# A nanobody against ribosomal protein uS8

The target is uS8 from *Campylobacter fetus* subsp. *fetus*, an RNA-binding protein of the small ribosomal subunit. The site consists mainly of strands and loops, where aromatic and aliphatic side chains lie among charged ones. All structures here are computed, and every statement about binding comes from a prediction rather than a measurement.

Target sequence: MINDLISDGLTRIRNASMRRLDTTKLLHSNVVEATLKILANKSYIESYNVVEEGNKKFINVVLKYDERGRSVINELKRVSKPGRRVYQGRDEIKRFKNGYGTIIVSTSKGVLSNDEAHKAGVGGEVLCTVW

Starting nanobody (VHH) sequence: QVQLQESGGGLVQPGGSLTLSCAASGYGVESLMTGWFRQAPGKENEGVAAITTSGGDTTYADSVKGRFTISRDNAKDTVYLRMNSLKPEDTAIYYCASLSVDYEEERLRTYWGQGTQVTVSS

Computed backbone of the complex, before any changes:
């Protein structure tokens, strides 16, 4: 039983990256897709696309590796979980200079990176961090 | 709550070396990342170096790359910044910061130390 599709998706990405696979398949949700859009925009994954297999939607994720074949993702951490939600307020969101990772936040304006949430003047639920 | 205590600042000649320490103490939080920031007179606060709690990933500002090394000792909950080949432009107040999840407040917070002065002059 999967109660947290974000956590499940992050785990699949982590495991596939550790195994140096070219792709991995995630269960679809709008929040998972929006999270992957940020990961792609920040170059943590190469790309993703939504596919249908029978009655179900999946997301095919193309993983990214550096010139030495190592994953470009060093750490991928679920922060807010069912039963233990974690929030960041509008005034608490700060942009770290020099790109110290990415905080992905679910806000009233959608799923945004910490940089985007800061510019939009919104806070929200901290979904995950990626390095 | 997390408390950060910096140490190791001081006066040093150009070309010299200095090691800063940031000792963390607290309860009910999970640290995700610790970094060093600095603010020189008349300049904006700038990130210098950061290290994940796992110690597996480090990041440096271009201005310090190759001269500074960040490391962590998880047994002591302490992060170090080894600064070599110091230049007058490295003169600043250096702050330690920790990005942490506070489980009781259900918040992601940045905790800051009080800062330690580093002065590089002949």
């Amino acid at each position: 039983m999967i109660n947290d599709l974000i956590s499940d998706g992050l785990t699949r990405i982590r495991n596939a990256s550790m195994r140096r696979l070219d792709t991995t398949k995630l269960l679809h949700s709008n929040v998972v897709e929006a999270t992957l859009k940020i990961l792609a925009n920040k170059s943590y994954i190469e790309s993703y696309n939504v596919v249908e297999e029978g009655n179900k939607k999946f997301i095919n994720v193309v993983l990214k590796y550096d010139e030495r074949g190592r994953s470009v993702i060093n750490e991928l951490k679920r922060v807010s979980k069912p039963g233990r939600r974690v929030y960041q307020g509008r005034d608490e969101i700060k942009r770290f200079k020099n790109g110290y990772g990415t905080i992905i936040v679910s806000t009233s304006k959608g799923v945004l990176s910490n940089d985007e949430a800061h510019k939009a003047g919104v806070g929200g639920e901290v979904l995950c961090t990626v390095w | 709550q997390v408390q950060l205590q910096e140490s190791g600042g001081g006066l040093v000649q150009p070309g010299g070396s200095l090691t800063l320490s940031c000792a963390a103490s607290g309860y009910g939080v999970e640290s995700l990342m610790t970094g060093w920031f600095r603010q020189a007179p008349g300049k904006e606060n700038e990130g210098v170096a950061a290290i994940t709690t796992s110690g597996g990933d480090t990041t440096y500002a271009d201005s310090v790359k190759g001269r500074f090394t960040i490391s962590r000792d998880n047994a002591k909950d302490t992060v170090y910044l080894r600064m070599n080949s110091l230049k007058p432009e490295d003169t600043a107040i250096y702050y330690c910061a920790s990005l942490s999840v506070d489980y009781e407040e259900e918040r992601l917070r940045t905790y800051w130390g009080q800062g330690t002065q580093v002065t590089v002059s002949s």

Residues are numbered sequentially along each chain, without an antibody numbering scheme. At the start, the binder's CDR1 meets target K77, CDR2 lies near target N74 and W131, and the framework covers the target loop from F96 to Y100. CDR3 runs along the target strand containing Y87 and reaches target E92. Each design is made from the running best and compared with it.

## CDR2 and the contact with target F96

Think of D57S+T110Y as a predicted upgrade to binding. In CDR2, binder D57 rests against target N74, whereas the serine lies against target E75, and binder T52 gains a hydrogen bond to that glutamate. In CDR3, T110 only grazes target F96, while the tyrosine settles against it. Binder L99 loses contact with target I103. Removing a negative charge near E75 and adding a ring beside F96 are both plausible benefits, but this design cannot separate them. Both substitutions enter the running best.

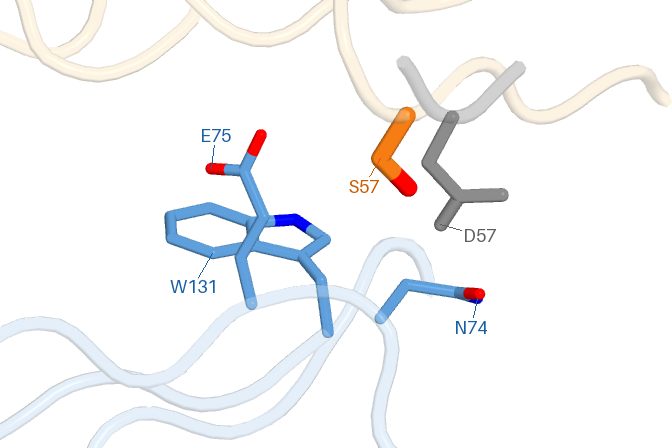
D57S beside target N74, E75 and W131, with the old side chain in gray, the new one in orange and target residues in blue. Each close-up shows one of several predicted models, with close polar atoms joined by dashes; only those that persist from model to model count as bonds in the text.

Given Y110G, the model would expect essentially unaltered binding. Glycine gives up nearly all of the tyrosine's contact with target F96. However, binder A97 now meets F96, binder W112 meets target R95, and binder T59 meets target W131. These additions may offset the missing ring. The running best keeps Y110.

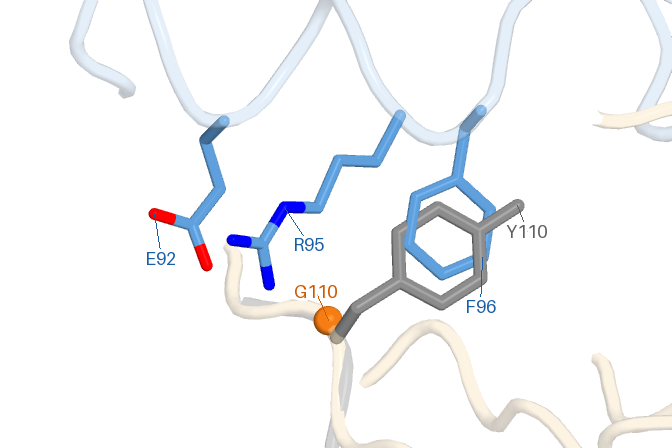
Y110G with target E92, R95 and F96.

## The target's valines and K77

With V101I, predicted binding goes up. In CDR3, binder V101 touches target V86, and the isoleucine keeps that contact while also reaching target V79. Isoleucine is branched like valine but one carbon longer, so the likely gain is fuller coverage of a nonpolar patch with little change in backbone preference. I101 is carried forward.

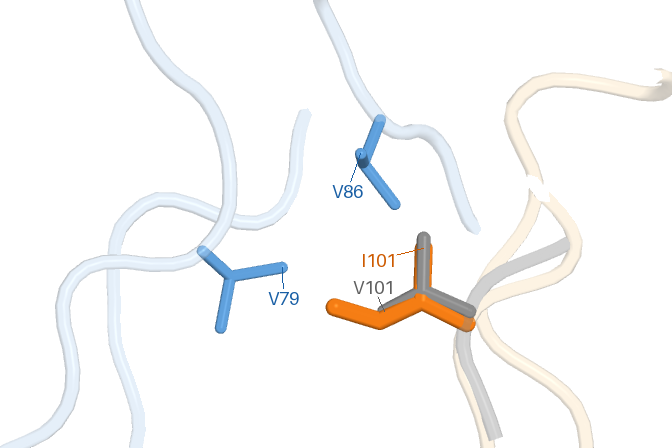
V101I with target V79 and V86.

For the binder in complex with the target, E30W is predicted to reduce affinity. E30, in CDR1, forms a salt bridge with target K77, which the tryptophan scarcely contacts. The backbone hydrogen bond between binder G47 and target N98 also disappears. The simplest inference is that the lysine needs an opposite charge here, and that a large ring making little contact offers nothing in exchange. E30 stays.

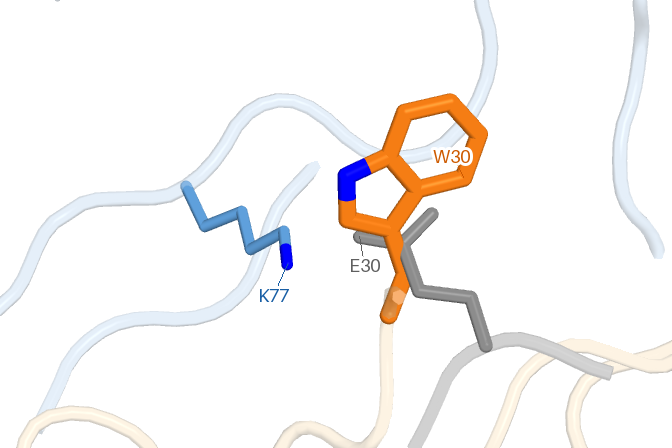
E30W with target K77.

## Along CDR3 and its neighbours

In the M33Y+E106R variant, the binder's modelled hold on the target is about unchanged. Y33 in CDR1 preserves the methionine's contact with target W131 and adds a hydrogen bond to the backbone of target Y100, while the bond from binder G47 to target N98 is lost. Binder position 106 pairs with target Y87 backbone to backbone, whether it is glutamate or arginine. That may explain why a charge reversal is tolerated, although the two substitutions could also have opposing effects. Neither is kept.

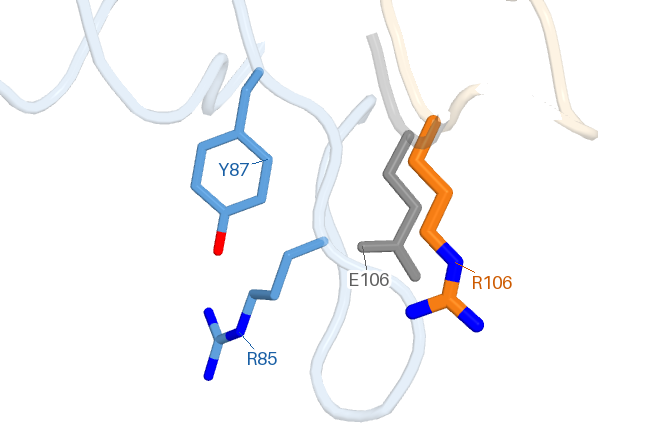
E106R with target R85 and Y87.

Think of Y110E as a neutral substitution for predicted binding. Where the tyrosine leans on target F96, the glutamate lies along target I93 through F96 and hydrogen-bonds to the backbone of K94, R95 and F96. Other contacts shift too: binder M33 gains target F96, for example, while binder L108 and G47 lose hydrogen bonds to target Q88 and N98. The new bonds may only repay those losses and the cost of stripping water from a carboxylate. Y110 remains.

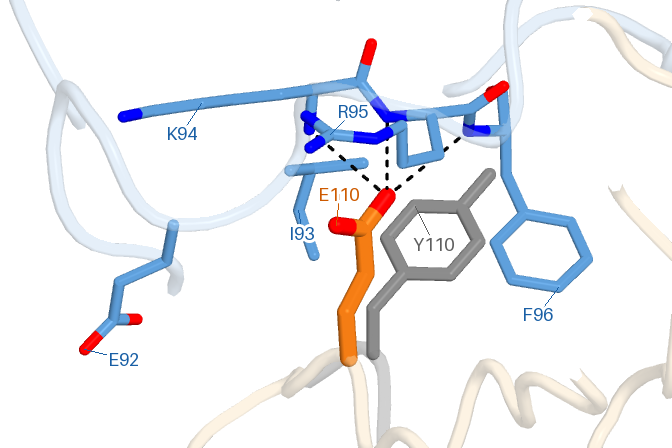
Y110E with the target segment from E92 to F96.

Given L108A, the model would expect diminished binding. Binder L108 hydrogen-bonds through its backbone to target Y87 and Q88, and its side chain nestles against target I103 and V126. Alanine retains the hydrogen bonds but cannot reach the two nonpolar residues. New contacts from binder A50 and S57 to target W131 do not make up the difference. Because the backbone pairing survives, the lost hydrophobic contact is the probable cause. The leucine is retained.

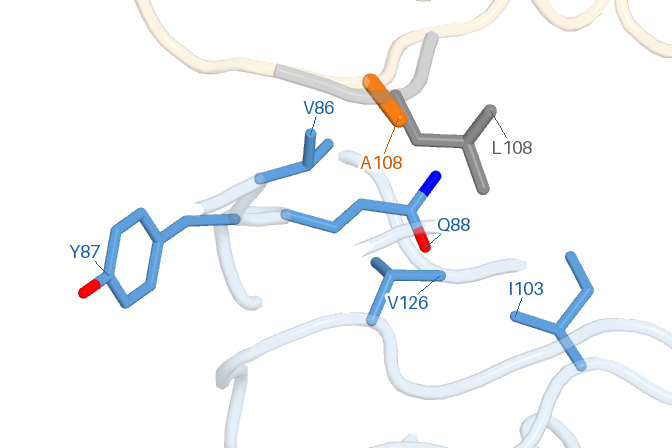
L108A with target V86, Y87, Q88, I103 and V126.

## Around target E92 and the Y87 strand

With R109I, predicted binding stays put. Binder R109 lies against target E92 and forms a salt bridge with it, while isoleucine makes only a glancing contact. Binder R107 also pairs with E92, which may make the second arginine dispensable. The running best is unchanged.

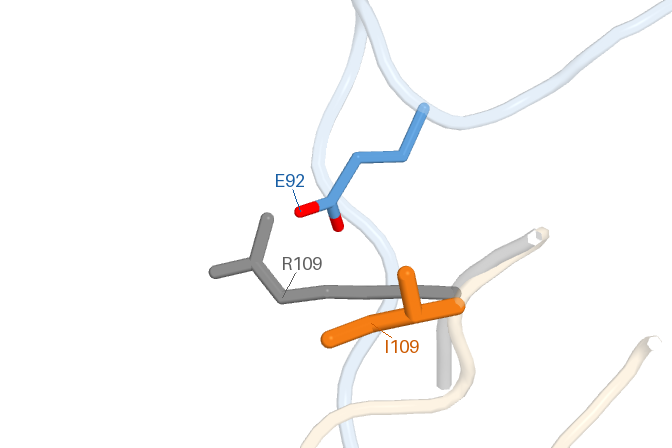
R109I with target E92.

For the complex, L32P+R107W is predicted to reduce affinity sharply. In the running best, binder L32 touches target K77, and binder R107 lies against target Y87 while pairing with E92. The model cannot place the variant reliably, so its contacts are unknown. Proline might distort CDR1, and tryptophan removes a charge while adding bulk, but the blame cannot be assigned to either alone. Both are discarded.

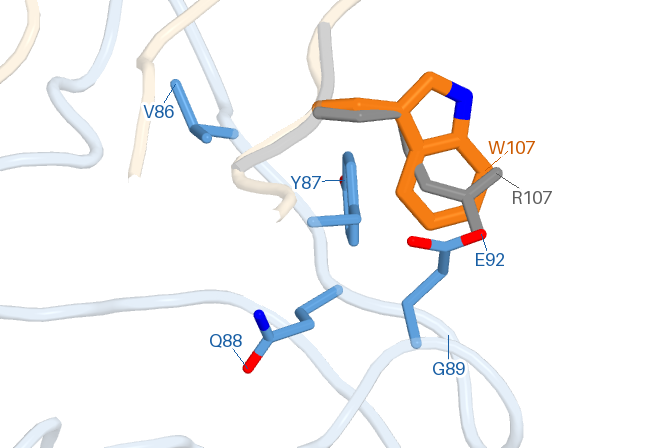
R107W with target V86, Y87, Q88, G89 and E92.

In the R109V variant, the binder's computed hold is much the same. Valine gives up the arginine's salt bridge and hardly reaches target E92, and the bond between binder G47 and target N98 drops out. Together with the isoleucine result, this suggests that position 109 contributes little while R107 is present. R109 stays in the running best.

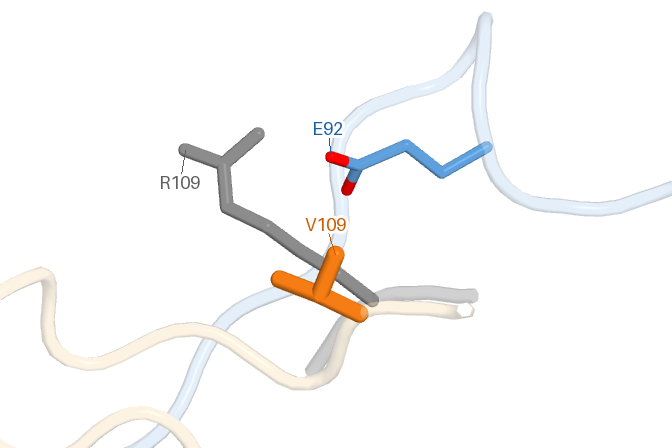
R109V with target E92.

Think of M33R+L108P as a large downgrade to predicted binding. Beforehand, binder M33 contacts target W131, and binder L108 joins the Y87 strand while covering target I103 and V126. Afterwards, there is no dependable model of the complex. Proline lacks the backbone NH used in strand pairing and cannot match leucine's reach, while arginine brings a charge to a nonpolar contact. Either could be responsible, and neither is carried forward.

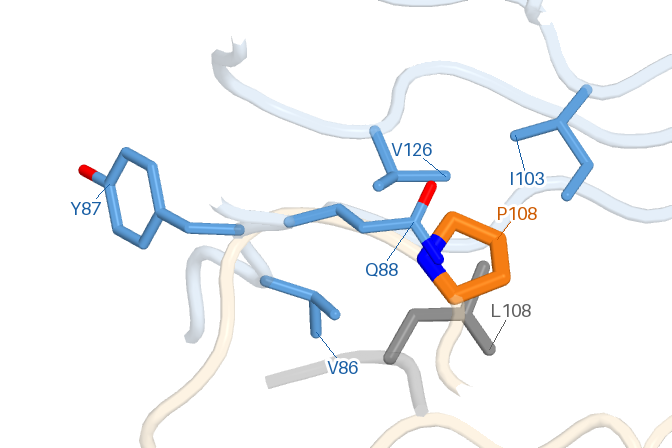
L108P, with the variant laid onto the earlier design's pose, beside target V86, Y87, Q88, I103 and V126.

Given R107Y, the model would expect weaker binding. The tyrosine keeps the arginine's contact with target Y87 and adds Q88, but cannot form its salt bridge with E92. Binder R109 loses its bridge to E92 as well, and hydrogen bonds from binder S54 to target E75 and from binder G47 to target N98 vanish. A new bond from the backbone of binder Y110 to E92 is evidently not enough. Unlike the substitutions at 109, this one leaves E92 without a charged partner, which may explain the different outcome. R107 is kept.

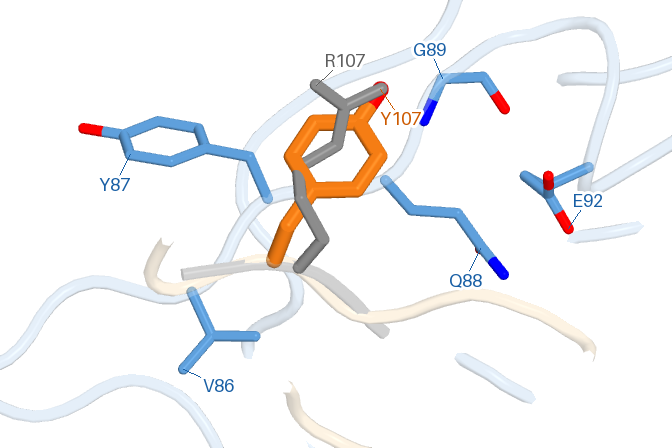
R107Y with target V86, Y87, Q88, G89 and E92.

## The target's W131 and F96 surfaces

With S57K, predicted binding holds roughly steady. In this comparison, both serine and lysine at binder position 57 rest against target N74, and the lysine forms no salt bridge with nearby E75. Binder T52 loses its contact and hydrogen bond with E75, binder G47 loses its bond to target N98, and binder L99 gains target W131. A positive charge seems to add little when it finds no partner. S57 remains.

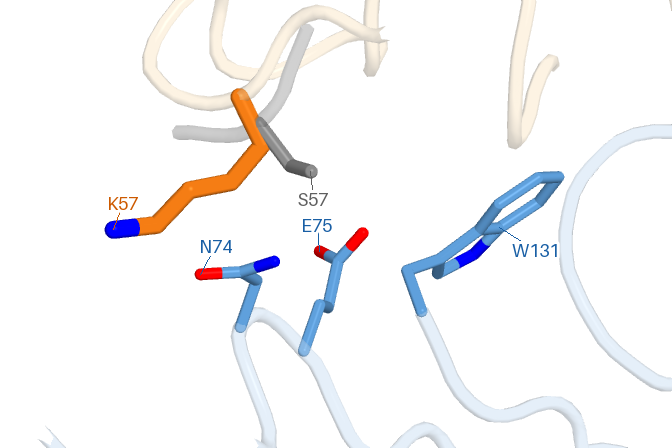
S57K with target N74, E75 and W131.

For the binder in complex with the target, T52I is a predicted affinity-enhancing change. T52 in CDR2 hydrogen-bonds to target E75 and touches both E75 and W131, whereas isoleucine contacts W131 alone. Elsewhere, binder E44 comes against target K97 and the G47 bond to target N98 is lost. A larger nonpolar side chain against the indole ring is probably worth more than the hydroxyl's bond, especially as water can also satisfy a glutamate. I52 joins the running best.

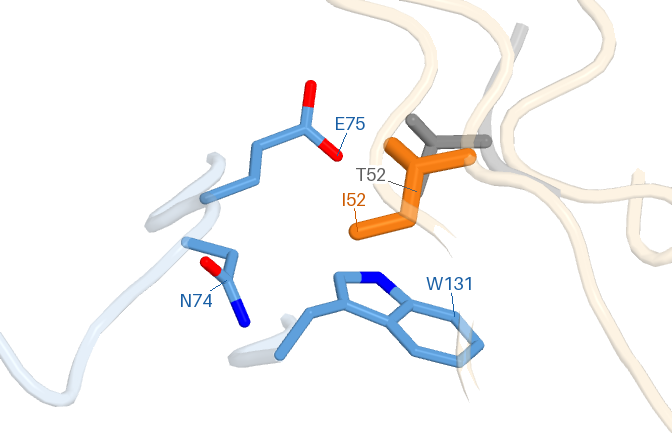
T52I with target N74, E75 and W131.

In the Y110S variant, the binder's predicted hold is weaker. Serine still touches target F96, and binder M33 and L99 join it there, while binder W112 meets target R95. However, framework residues E44 and E46 lose contact with target K97, and E46 loses its hydrogen bond to target N98. The missing ring is not a sufficient explanation, since glycine and glutamate are tolerated here, albeit before I52 is introduced. The framework losses may matter, but the contacts do not settle the cause. Y110 is retained.

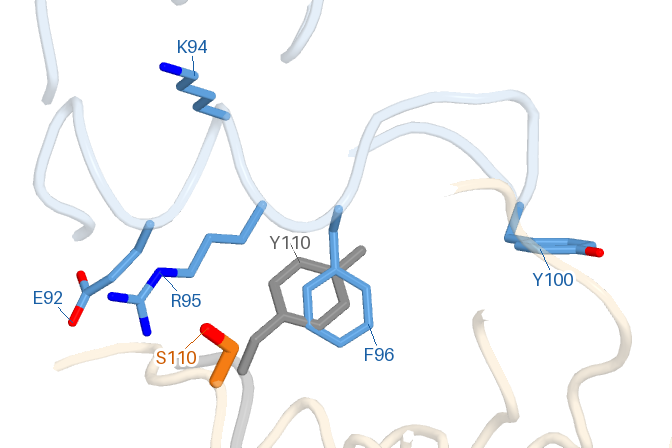
Y110S with target E92, K94, R95, F96 and Y100.

## What the target asks of a binder

The overall best design carries T52I+D57S+V101I+T110Y. It is predicted to bind far better than the starting nanobody, and its interface is modelled with confidence.

Final sequence: QVQLQESGGGLVQPGGSLTLSCAASGYGVESLMTGWFRQAPGKENEGVAAIITSGGSTTYADSVKGRFTISRDNAKDTVYLRMNSLKPEDTAIYYCASLSIDYEEERLRYYWGQGTQVTVSS

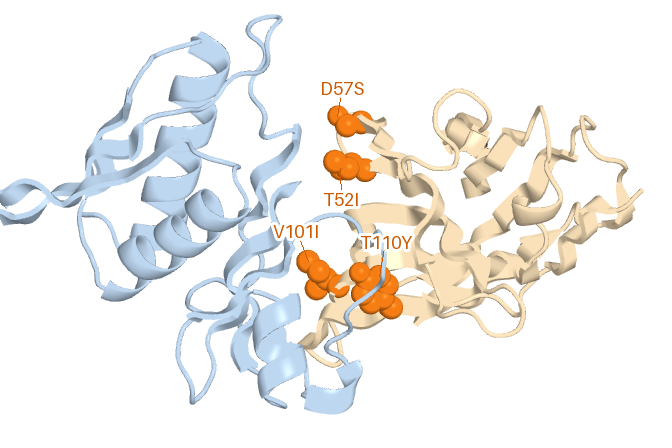
The whole final complex, with the target in pale blue, the binder in pale orange and the side chains that differ from the start as orange spheres.

The predictions favor aliphatic side chains large enough to cover the target's nonpolar patches: binder I52 against W131, I101 against V79 and V86, and L108 against I103 and V126. The backbone of binder positions 106 and 108 pairs with target Y87, and the framework covers the target's F96 to Y100 loop.

They also favor an acid at binder position 30 for target K77 and an arginine at 107 for target E92. Binder positions 57 and 109 are more permissive, accepting lysine and branched aliphatic residues, respectively. Tyrosine at 110 suits target F96, though some very different residues do about as well.

The predictions argue against replacing the charges at 30 and 107 with aromatic rings, shortening L108, and placing serine at 110. Proline at 32 or 108 also warrants caution, although each is seen only alongside another substitution. Additional hydrogen bonds do not by themselves ensure better predicted binding at this site.